A nanobody against a bacterial DUF86 domain-containing protein

The target was a bacterial protein containing a DUF86 domain, and the sequence used may represent only one domain of it. The binding site spanned helices and an adjoining loop, and mixed charged side chains with nonpolar ones.

Target sequence: MKSDREFLRHIIDEIQFVMRETRGLTFDAFMKDEKLKRACTRSLEIIGEASKNLSAGLKKRHKDVQWKKLAGMRDKIIHFYFGVNWDIVWDVIEKRLPDLKDKVEKILQEEDGLKQGIARP

Starting nanobody (VHH) sequence: QVQLVESGGGLVQAGGSLRLSCAASGSISDFLSMGWYRQAPGKQRELVAAIYSTGRIKYADSVKGRFTLSRDNAKNTVYLQMNSLKPEDTAVYYCNVLDDDDYWGQGTQVTVSS

Residues were numbered sequentially along each chain, without an antibody numbering scheme. All structures, and the direction of every change in binding, came from computation and were never checked by measurement.

In the starting model, the binder's CDR1 and CDR3 loops faced the target's Lys69, Lys76 and Arg96, while CDR2 lay against target Asp87, Ile88 and Asp91. Every trial altered the incumbent, the best design at that point, and was compared with it.

Trial 1. Ser53 to Lys, in CDR2, was computed to be unfavorable. The serine had formed a hydrogen bond with target Arg96, and a long, positively charged side chain may have been crowded or repelled there. The variant could not be placed reliably on the target, so this explanation remained tentative. The starting design was retained.

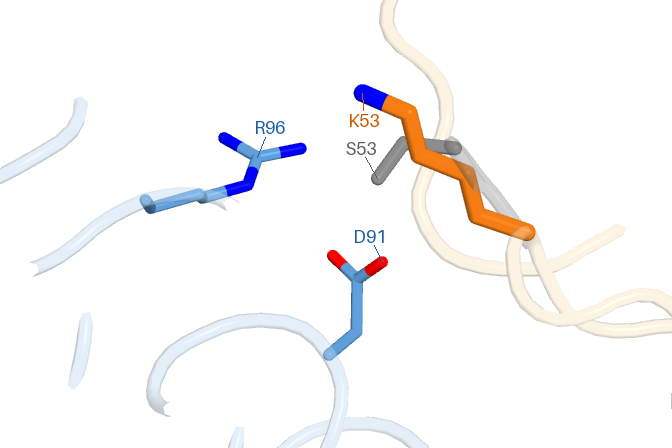
Ser53 to Lys near target Asp91 and Arg96, with the old side chain in gray, the new one in orange and target residues in blue. In every panel, a dashed line is a polar contact in that particular model; only those that persist from model to model count as bonds in the text.

Trial 2. Phe31 to Val, in CDR1, left predicted binding about the same. Both side chains only grazed target Arg96, suggesting that the ring contributed little directly. Binder Leu98 gained a contact with target Ile88, but the change was not adopted.

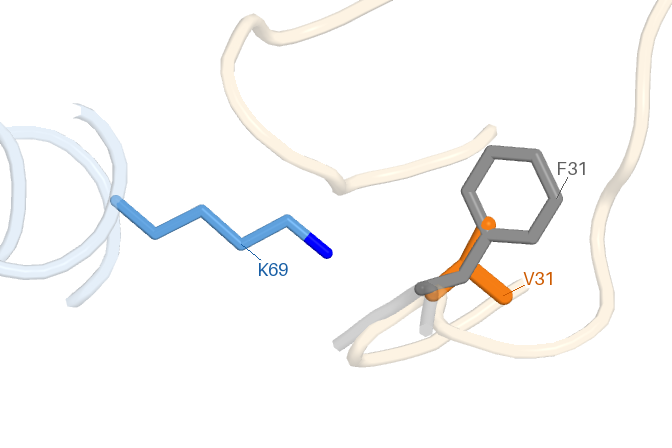
Phe31 to Val, shown with target Lys69.

Trial 3. With Asp30 to Ser in CDR1, and Tyr52 to Phe and Arg56 to Val in CDR2, the nanobody was expected to be a weaker binder. Binder Asp30 had made salt bridges to target Lys69 and Arg96, Tyr52 had rested on target Asp87 and Ile88, and Arg56 had paired with target Asp87 and Asp91. Removing two charged partners was a plausible cause, but no dependable model emerged and the changes could not be separated. All were discarded.

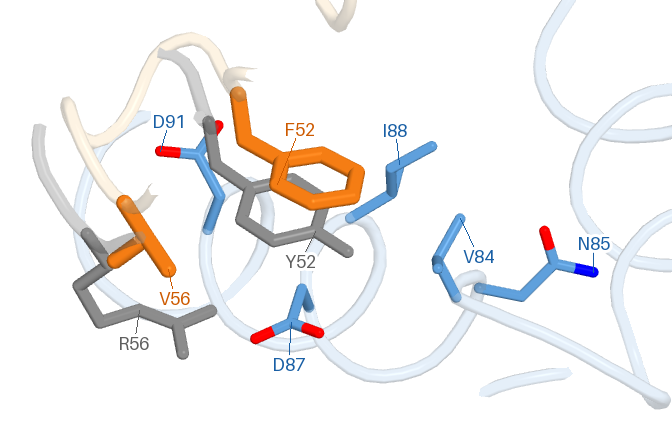
Tyr52 to Phe and Arg56 to Val beside target Val84, Asp87, Ile88 and Asp91.

Trial 4. Replacing Asp99 with His in CDR3 was computed to be unfavorable and was not kept. The aspartate had formed a salt bridge with target Lys69 and a backbone hydrogen bond with target Lys76. A largely neutral histidine would probably forfeit the charge pairing, although the variant's position on the target was uncertain.

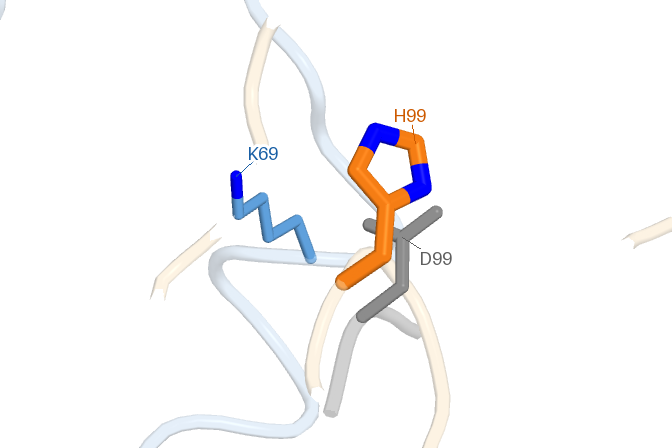
Asp99 to His near target Lys69.

Trial 5. Tyr52 to Phe and Lys58 to Leu in CDR2, with Asp100 to Arg in CDR3, gave what was expected to be a weaker binder. Besides removing the hydroxyl at 52, the set eliminated the lysine that paired with target Asp87 and put a positive charge where Asp100 had lain against target Lys68 and Lys69. Either charge alteration could have been responsible, and there was no reliable model to consult. The incumbent stood.

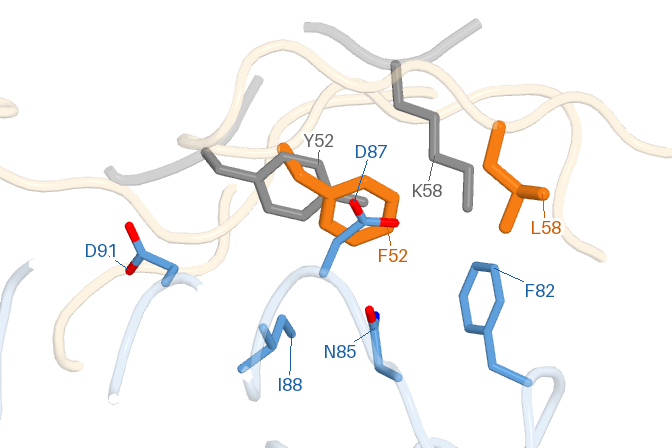
Tyr52 to Phe and Lys58 to Leu near target Phe82, Asp87, Ile88 and Asp91.

Trial 6. Ser53 to Asn together with Asp99 to Val was computed to be unfavorable. The pair replaced the binder's small hydrogen-bond partner for target Arg96 and its acidic partner for target Lys69. The result echoed trials 1 and 4, but the binding mode was unresolved and neither change could be blamed alone. Both were dropped.

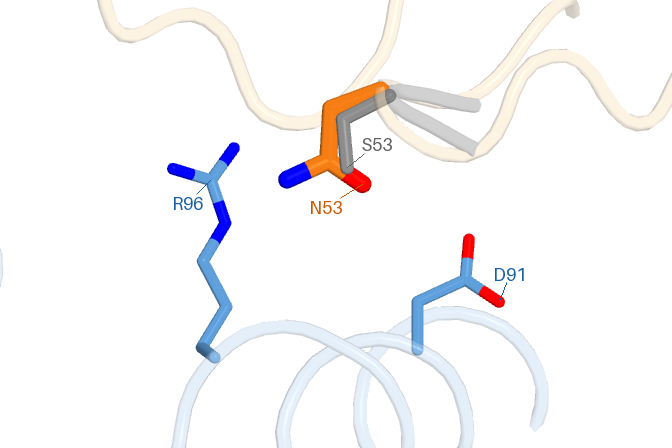
Ser53 to Asn near target Asp91 and Arg96, with the variant superimposed on the earlier design's pose.

Trial 7. Thr54 to Ser, in CDR2, was expected to yield a stronger binder. The threonine had simply rested against target Asp91 and Lys95, whereas the serine formed hydrogen bonds to Asp91 through both backbone and side chain. Losing the methyl group may have let the loop approach the carboxylate at a better angle. This variant became the incumbent.

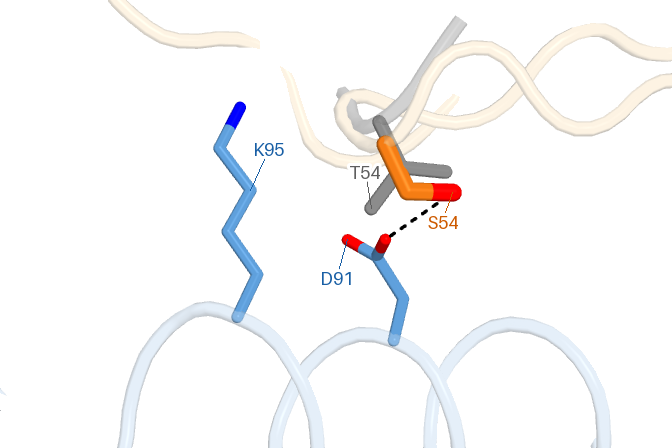
Thr54 to Ser beside target Asp91 and Lys95.

Trial 8. The combination of Asp30 to Thr, Leu98 to Glu and Asp100 to Trp was computed to be unfavorable. Binder Thr30 lost the aspartate's hydrogen bonds to target Gln66 and Lys69 and its salt bridge to Arg96. Glu98 only brushed target Lys76, on which the leucine had packed. Trp100 covered target Lys69, Met73, Lys76 and Val92, but gave up the salt bridge that Asp100 made with Lys69 in the incumbent. The added packing apparently failed to offset these losses, and the set was rejected.

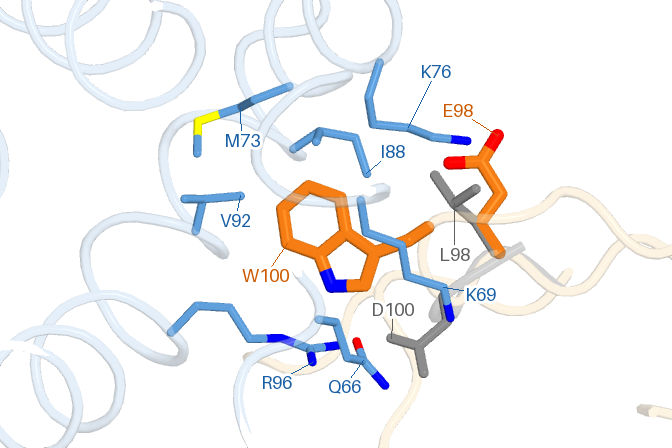
Asp100 to Trp and Leu98 to Glu near target Lys69, Met73, Lys76, Ile88 and Val92, with the old binder superimposed on the new pose.

Trial 9. Tyr52 to Asp was expected to produce a much weaker binder. The ring had lain across target Asp87, Ile88 and Asp91. An aspartate would offer little nonpolar surface to the isoleucine and bring a negative charge close to two others, a likely explanation even though no trustworthy complex was obtained. Tyr52 stayed.

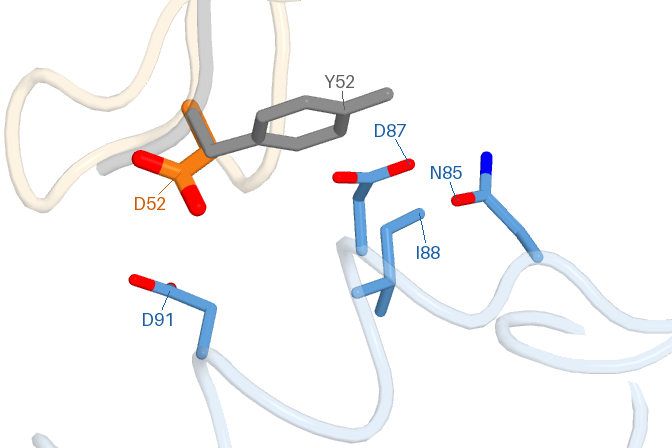
Tyr52 to Asp near target Asp87, Ile88 and Asp91, with the variant overlaid on the earlier design's pose.

Trial 10. Leu98 to Trp, in CDR3, was computed to be unfavorable. The indole kept the contact with target Lys76 and also reached Ile88, while binder Asp30 exchanged its hydrogen bond to target Gln66 for a backbone one to Arg96. The bulky ring may have shifted the loops, but the contacts did not clearly account for the result. The change was discarded.

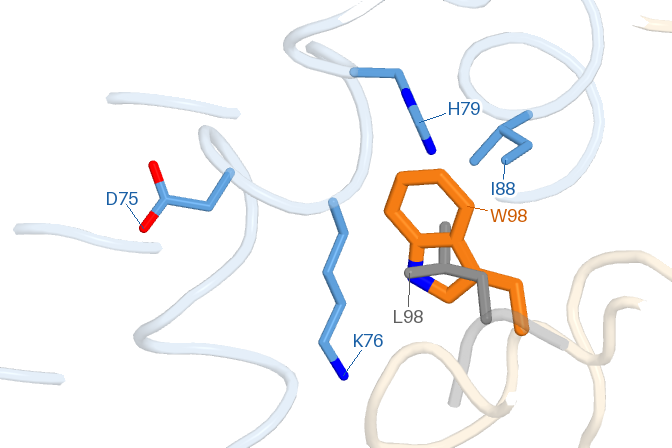
Leu98 to Trp with target Asp75, Lys76, His79 and Ile88.

Trial 11. Changing Leu32 to Pro in CDR1 was computed to be strongly unfavorable. The leucine had packed against target Lys76 and Arg96. Proline has less reach, lacks an amide hydrogen and constrains the backbone, so it may have distorted the loop. The variant had no reliable placement and was set aside.

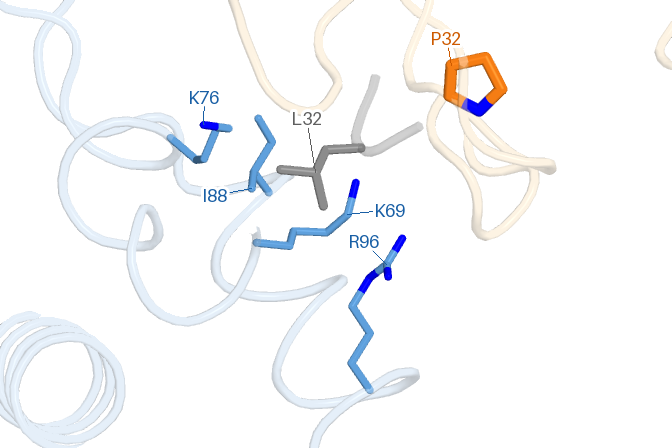
Leu32 to Pro near target Lys69, Lys76, Ile88 and Arg96, with the variant overlaid on the earlier design's pose.

Trial 12. A variant carrying Leu32 to Phe, Tyr52 to Phe and, in CDR3, Asp102 to Glu was expected to be a stronger binder. Binder position 32 moved from target Lys76 and Arg96 to Lys69, Ile88 and Val92, a more hydrophobic setting suited to a ring. Phe52 kept target Asp87 and Ile88 and traded Asp91 for Val84. Glu102 just reached target His79, whereas the aspartate had no persistent partner. Improved nonpolar packing was a reasonable interpretation, though no change was isolated. All three were carried forward.

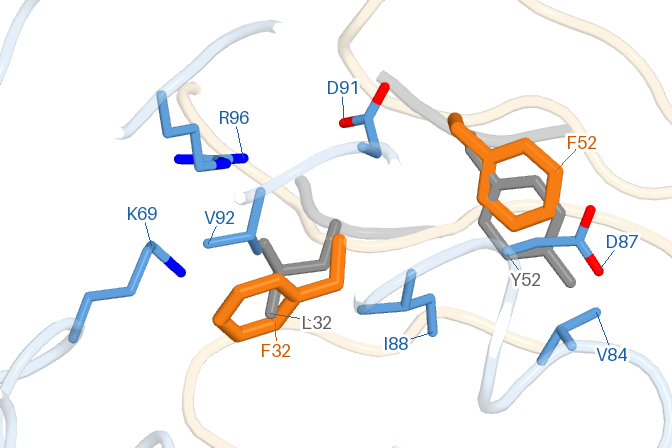
Tyr52 to Phe and Leu32 to Phe among target Lys69, Val84, Asp87, Ile88 and Val92.

Trial 13. Phe32 to Tyr was computed to be favorable. The ring kept target Lys69, Ile88 and Val92 and added Met73 and Arg96. The hydroxyl may have suited this partly polar cleft, although no hydrogen bond was identified for it. Binder Asp30 lost its bond to target Gln66, but the framework gained contacts: Tyr37 and Asn96 with target Phe80, and Arg45 with target Phe82. The variant became the incumbent.

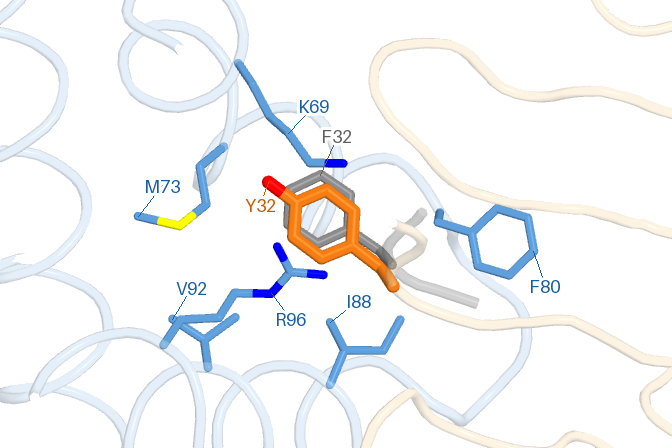
Phe32 to Tyr among target Lys69, Met73, Phe80, Ile88, Val92 and Arg96.

Trial 14. Ser33 to Ala in CDR1, paired with Leu98 to Lys, was expected to give a stronger binder. Like the serine, binder Ala33 sat on target Ile88, for which a methyl group was plausibly a better match. Lys98 kept the leucine's contact with target Phe80 and added Val84, presumably through its aliphatic stem. Binder Tyr32 also reached target Phe80. Binder Tyr37 shifted its packing from target Phe80 and Phe82 to Tyr81 and hydrogen-bonded to the Phe82 backbone, while binder Arg45 left Phe82. Credit could not be divided between the changes, and both were kept.

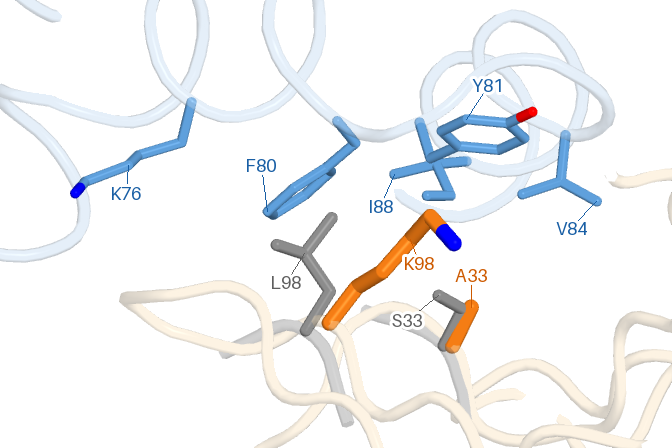
Leu98 to Lys and Ser33 to Ala near target Phe80, Tyr81, Val84 and Ile88.

Trial 15. Together, Ser54 to Arg, Asp99 to Lys and Glu102 to Met were computed to be strongly unfavorable. Binder Ser54 had bonded to target Asp91 beside Lys95, Asp99 had only skimmed target Lys69 and Phe80, and Glu102 had packed on target Phe80 and Tyr81 while bonding to the Tyr81 backbone. Lost hydrogen bonds and extra positive charge near target lysines were both possible causes, which the unresolved binding mode could not distinguish. None was retained.

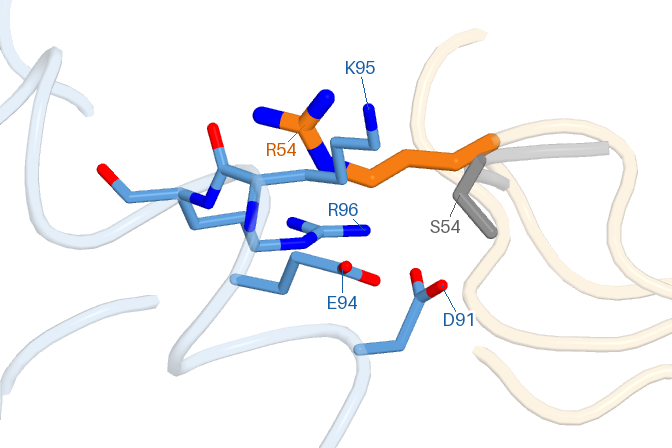
Ser54 to Arg near target Asp91, Glu94, Lys95 and Arg96, with the variant superimposed on the earlier design's pose.

Trial 16. Ser29 to Val in CDR1, with Phe52 to Leu, was computed to be roughly neutral. Binder position 29 lost only a marginal contact with target Gln66. Leu52 kept target Asp87, Ile88 and Asp91 but not Val84, and binder Leu47 gained target Gly83. An aliphatic side chain thus seemed able to stand in for the ring. The incumbent was unchanged.

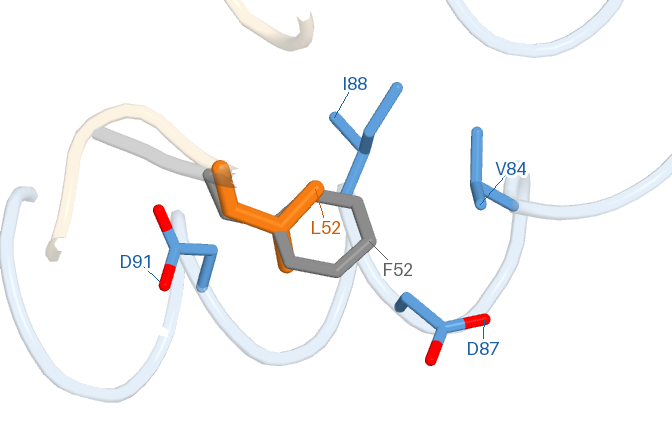
Phe52 to Leu against target Val84, Asp87, Ile88 and Asp91.

Trial 17. Asp101 to Lys, in CDR3, made no appreciable difference to predicted binding. The salt bridge to target Lys76 gave way to a faint contact with Phe80, and binder Asp100 lost its bonds to target Lys69 and Lys76. The contacts did not explain this tolerance, although exposed salt bridges often contribute little in water. Asp101 was retained.

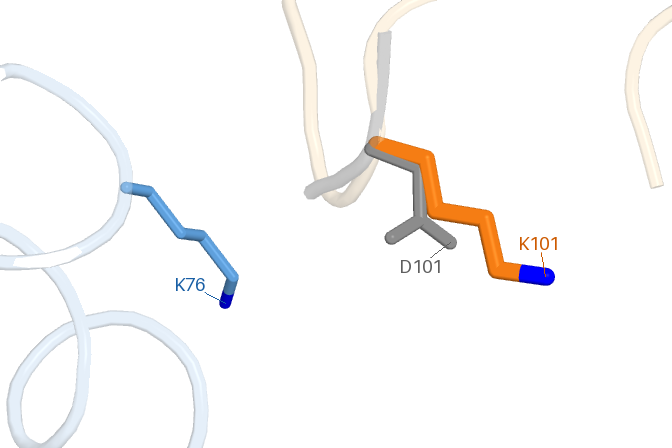
Asp101 to Lys near target Lys76.

Trial 18. With Phe52 to Ile and Asp101 to Gly, the nanobody was expected to bind about as well as the incumbent. Binder Ile52 held target Val84, Asp87 and Asp91 but lost Ile88, and Gly101 could not pair with target Lys76. Binder Tyr32 also lost target Val92, Ser54 its backbone bond to target Asp91, and Asp100 its salt bridge to target Lys69, while Leu47 gained target Gly83. Positions 52 and 101 again appeared accommodating, but neither change was adopted.

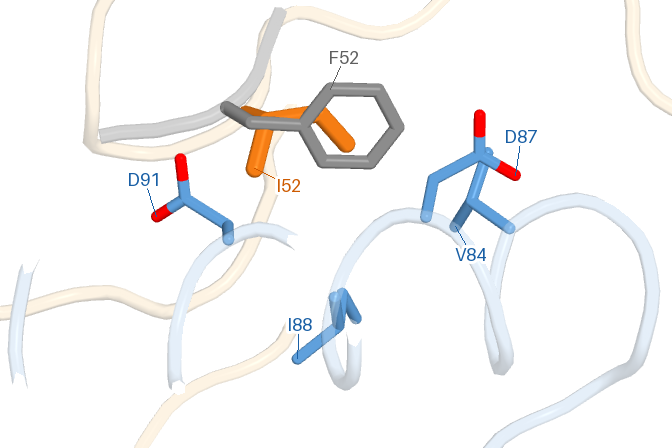
Phe52 to Ile against target Val84, Asp87, Ile88 and Asp91.

Trial 19. Phe31 to Val, Tyr32 to Leu and Glu102 to Asp gave what was expected to be a much weaker binder. Binder position 31 lost its backbone hydrogen bond to target Arg96. Leu32 touched only target Tyr81 and Ile88, abandoning most of the tyrosine's cleft, and the shorter Asp102 kept target Phe80 but lost Tyr81. Binder Tyr37 and Arg45 also lost their links to Tyr81, and new contacts from Tyr37 and Lys98 did not appear to compensate. Trials 2 and 13 pointed toward position 32 as a contributor, without isolating it here. The set was rejected.

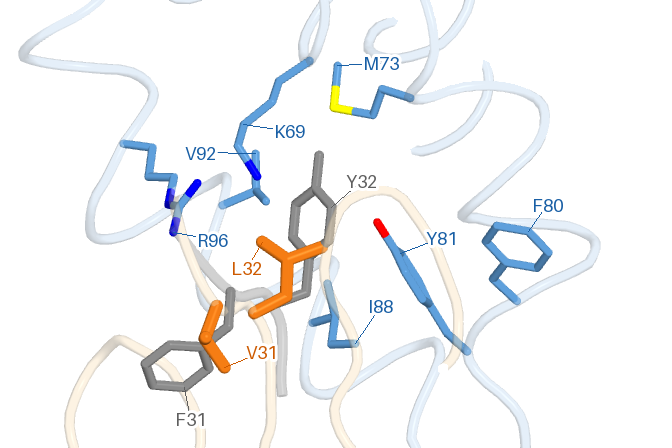
Tyr32 to Leu and Phe31 to Val near target Lys69, Met73, Phe80, Tyr81, Ile88, Val92 and Arg96.

The best design overall was that of trial 14. It carried Leu32 to Tyr, Ser33 to Ala, Tyr52 to Phe, Thr54 to Ser, Leu98 to Lys and Asp102 to Glu. It was expected to be a much stronger binder than the starting nanobody, and its interface was modelled with confidence.

Final sequence: QVQLVESGGGLVQAGGSLRLSCAASGSISDFYAMGWYRQAPGKQRELVAAIFSSGRIKYADSVKGRFTLSRDNAKNTVYLQMNSLKPEDTAVYYCNVKDDDEYWGQGTQVTVSS

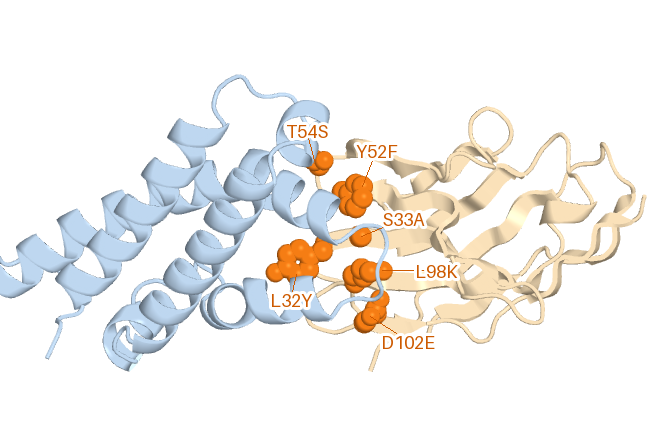
The whole final complex, with the target in pale blue, the binder in pale orange and side chains that differ from the start as orange spheres.

Against this target, the predictions favored an aromatic side chain at binder position 32, preferably tyrosine, in the cleft lined by target Lys69, Met73, Phe80, Ile88, Val92 and Arg96. They also favored serines at binder positions 53 and 54, bonding to target Arg96 and Asp91, and a hydrophobic residue at 52, where Phe, Leu and Ile performed comparably. Binder Ala33 on target Ile88, and Lys98 and Glu102 alongside the framework on the target loop from Phe80 to Val84, were supported only as parts of combinations. The same held for keeping binder Asp30 opposite target Lys69 and Arg96, and Arg56 and Lys58 opposite target Asp87. Every variant that replaced binder Asp99 or Asp100 fared worse, whereas position 101 was permissive. The changes to avoid, according to the predictions, were proline at 32, aspartate at 52, lysine at 53 and tryptophan at 98.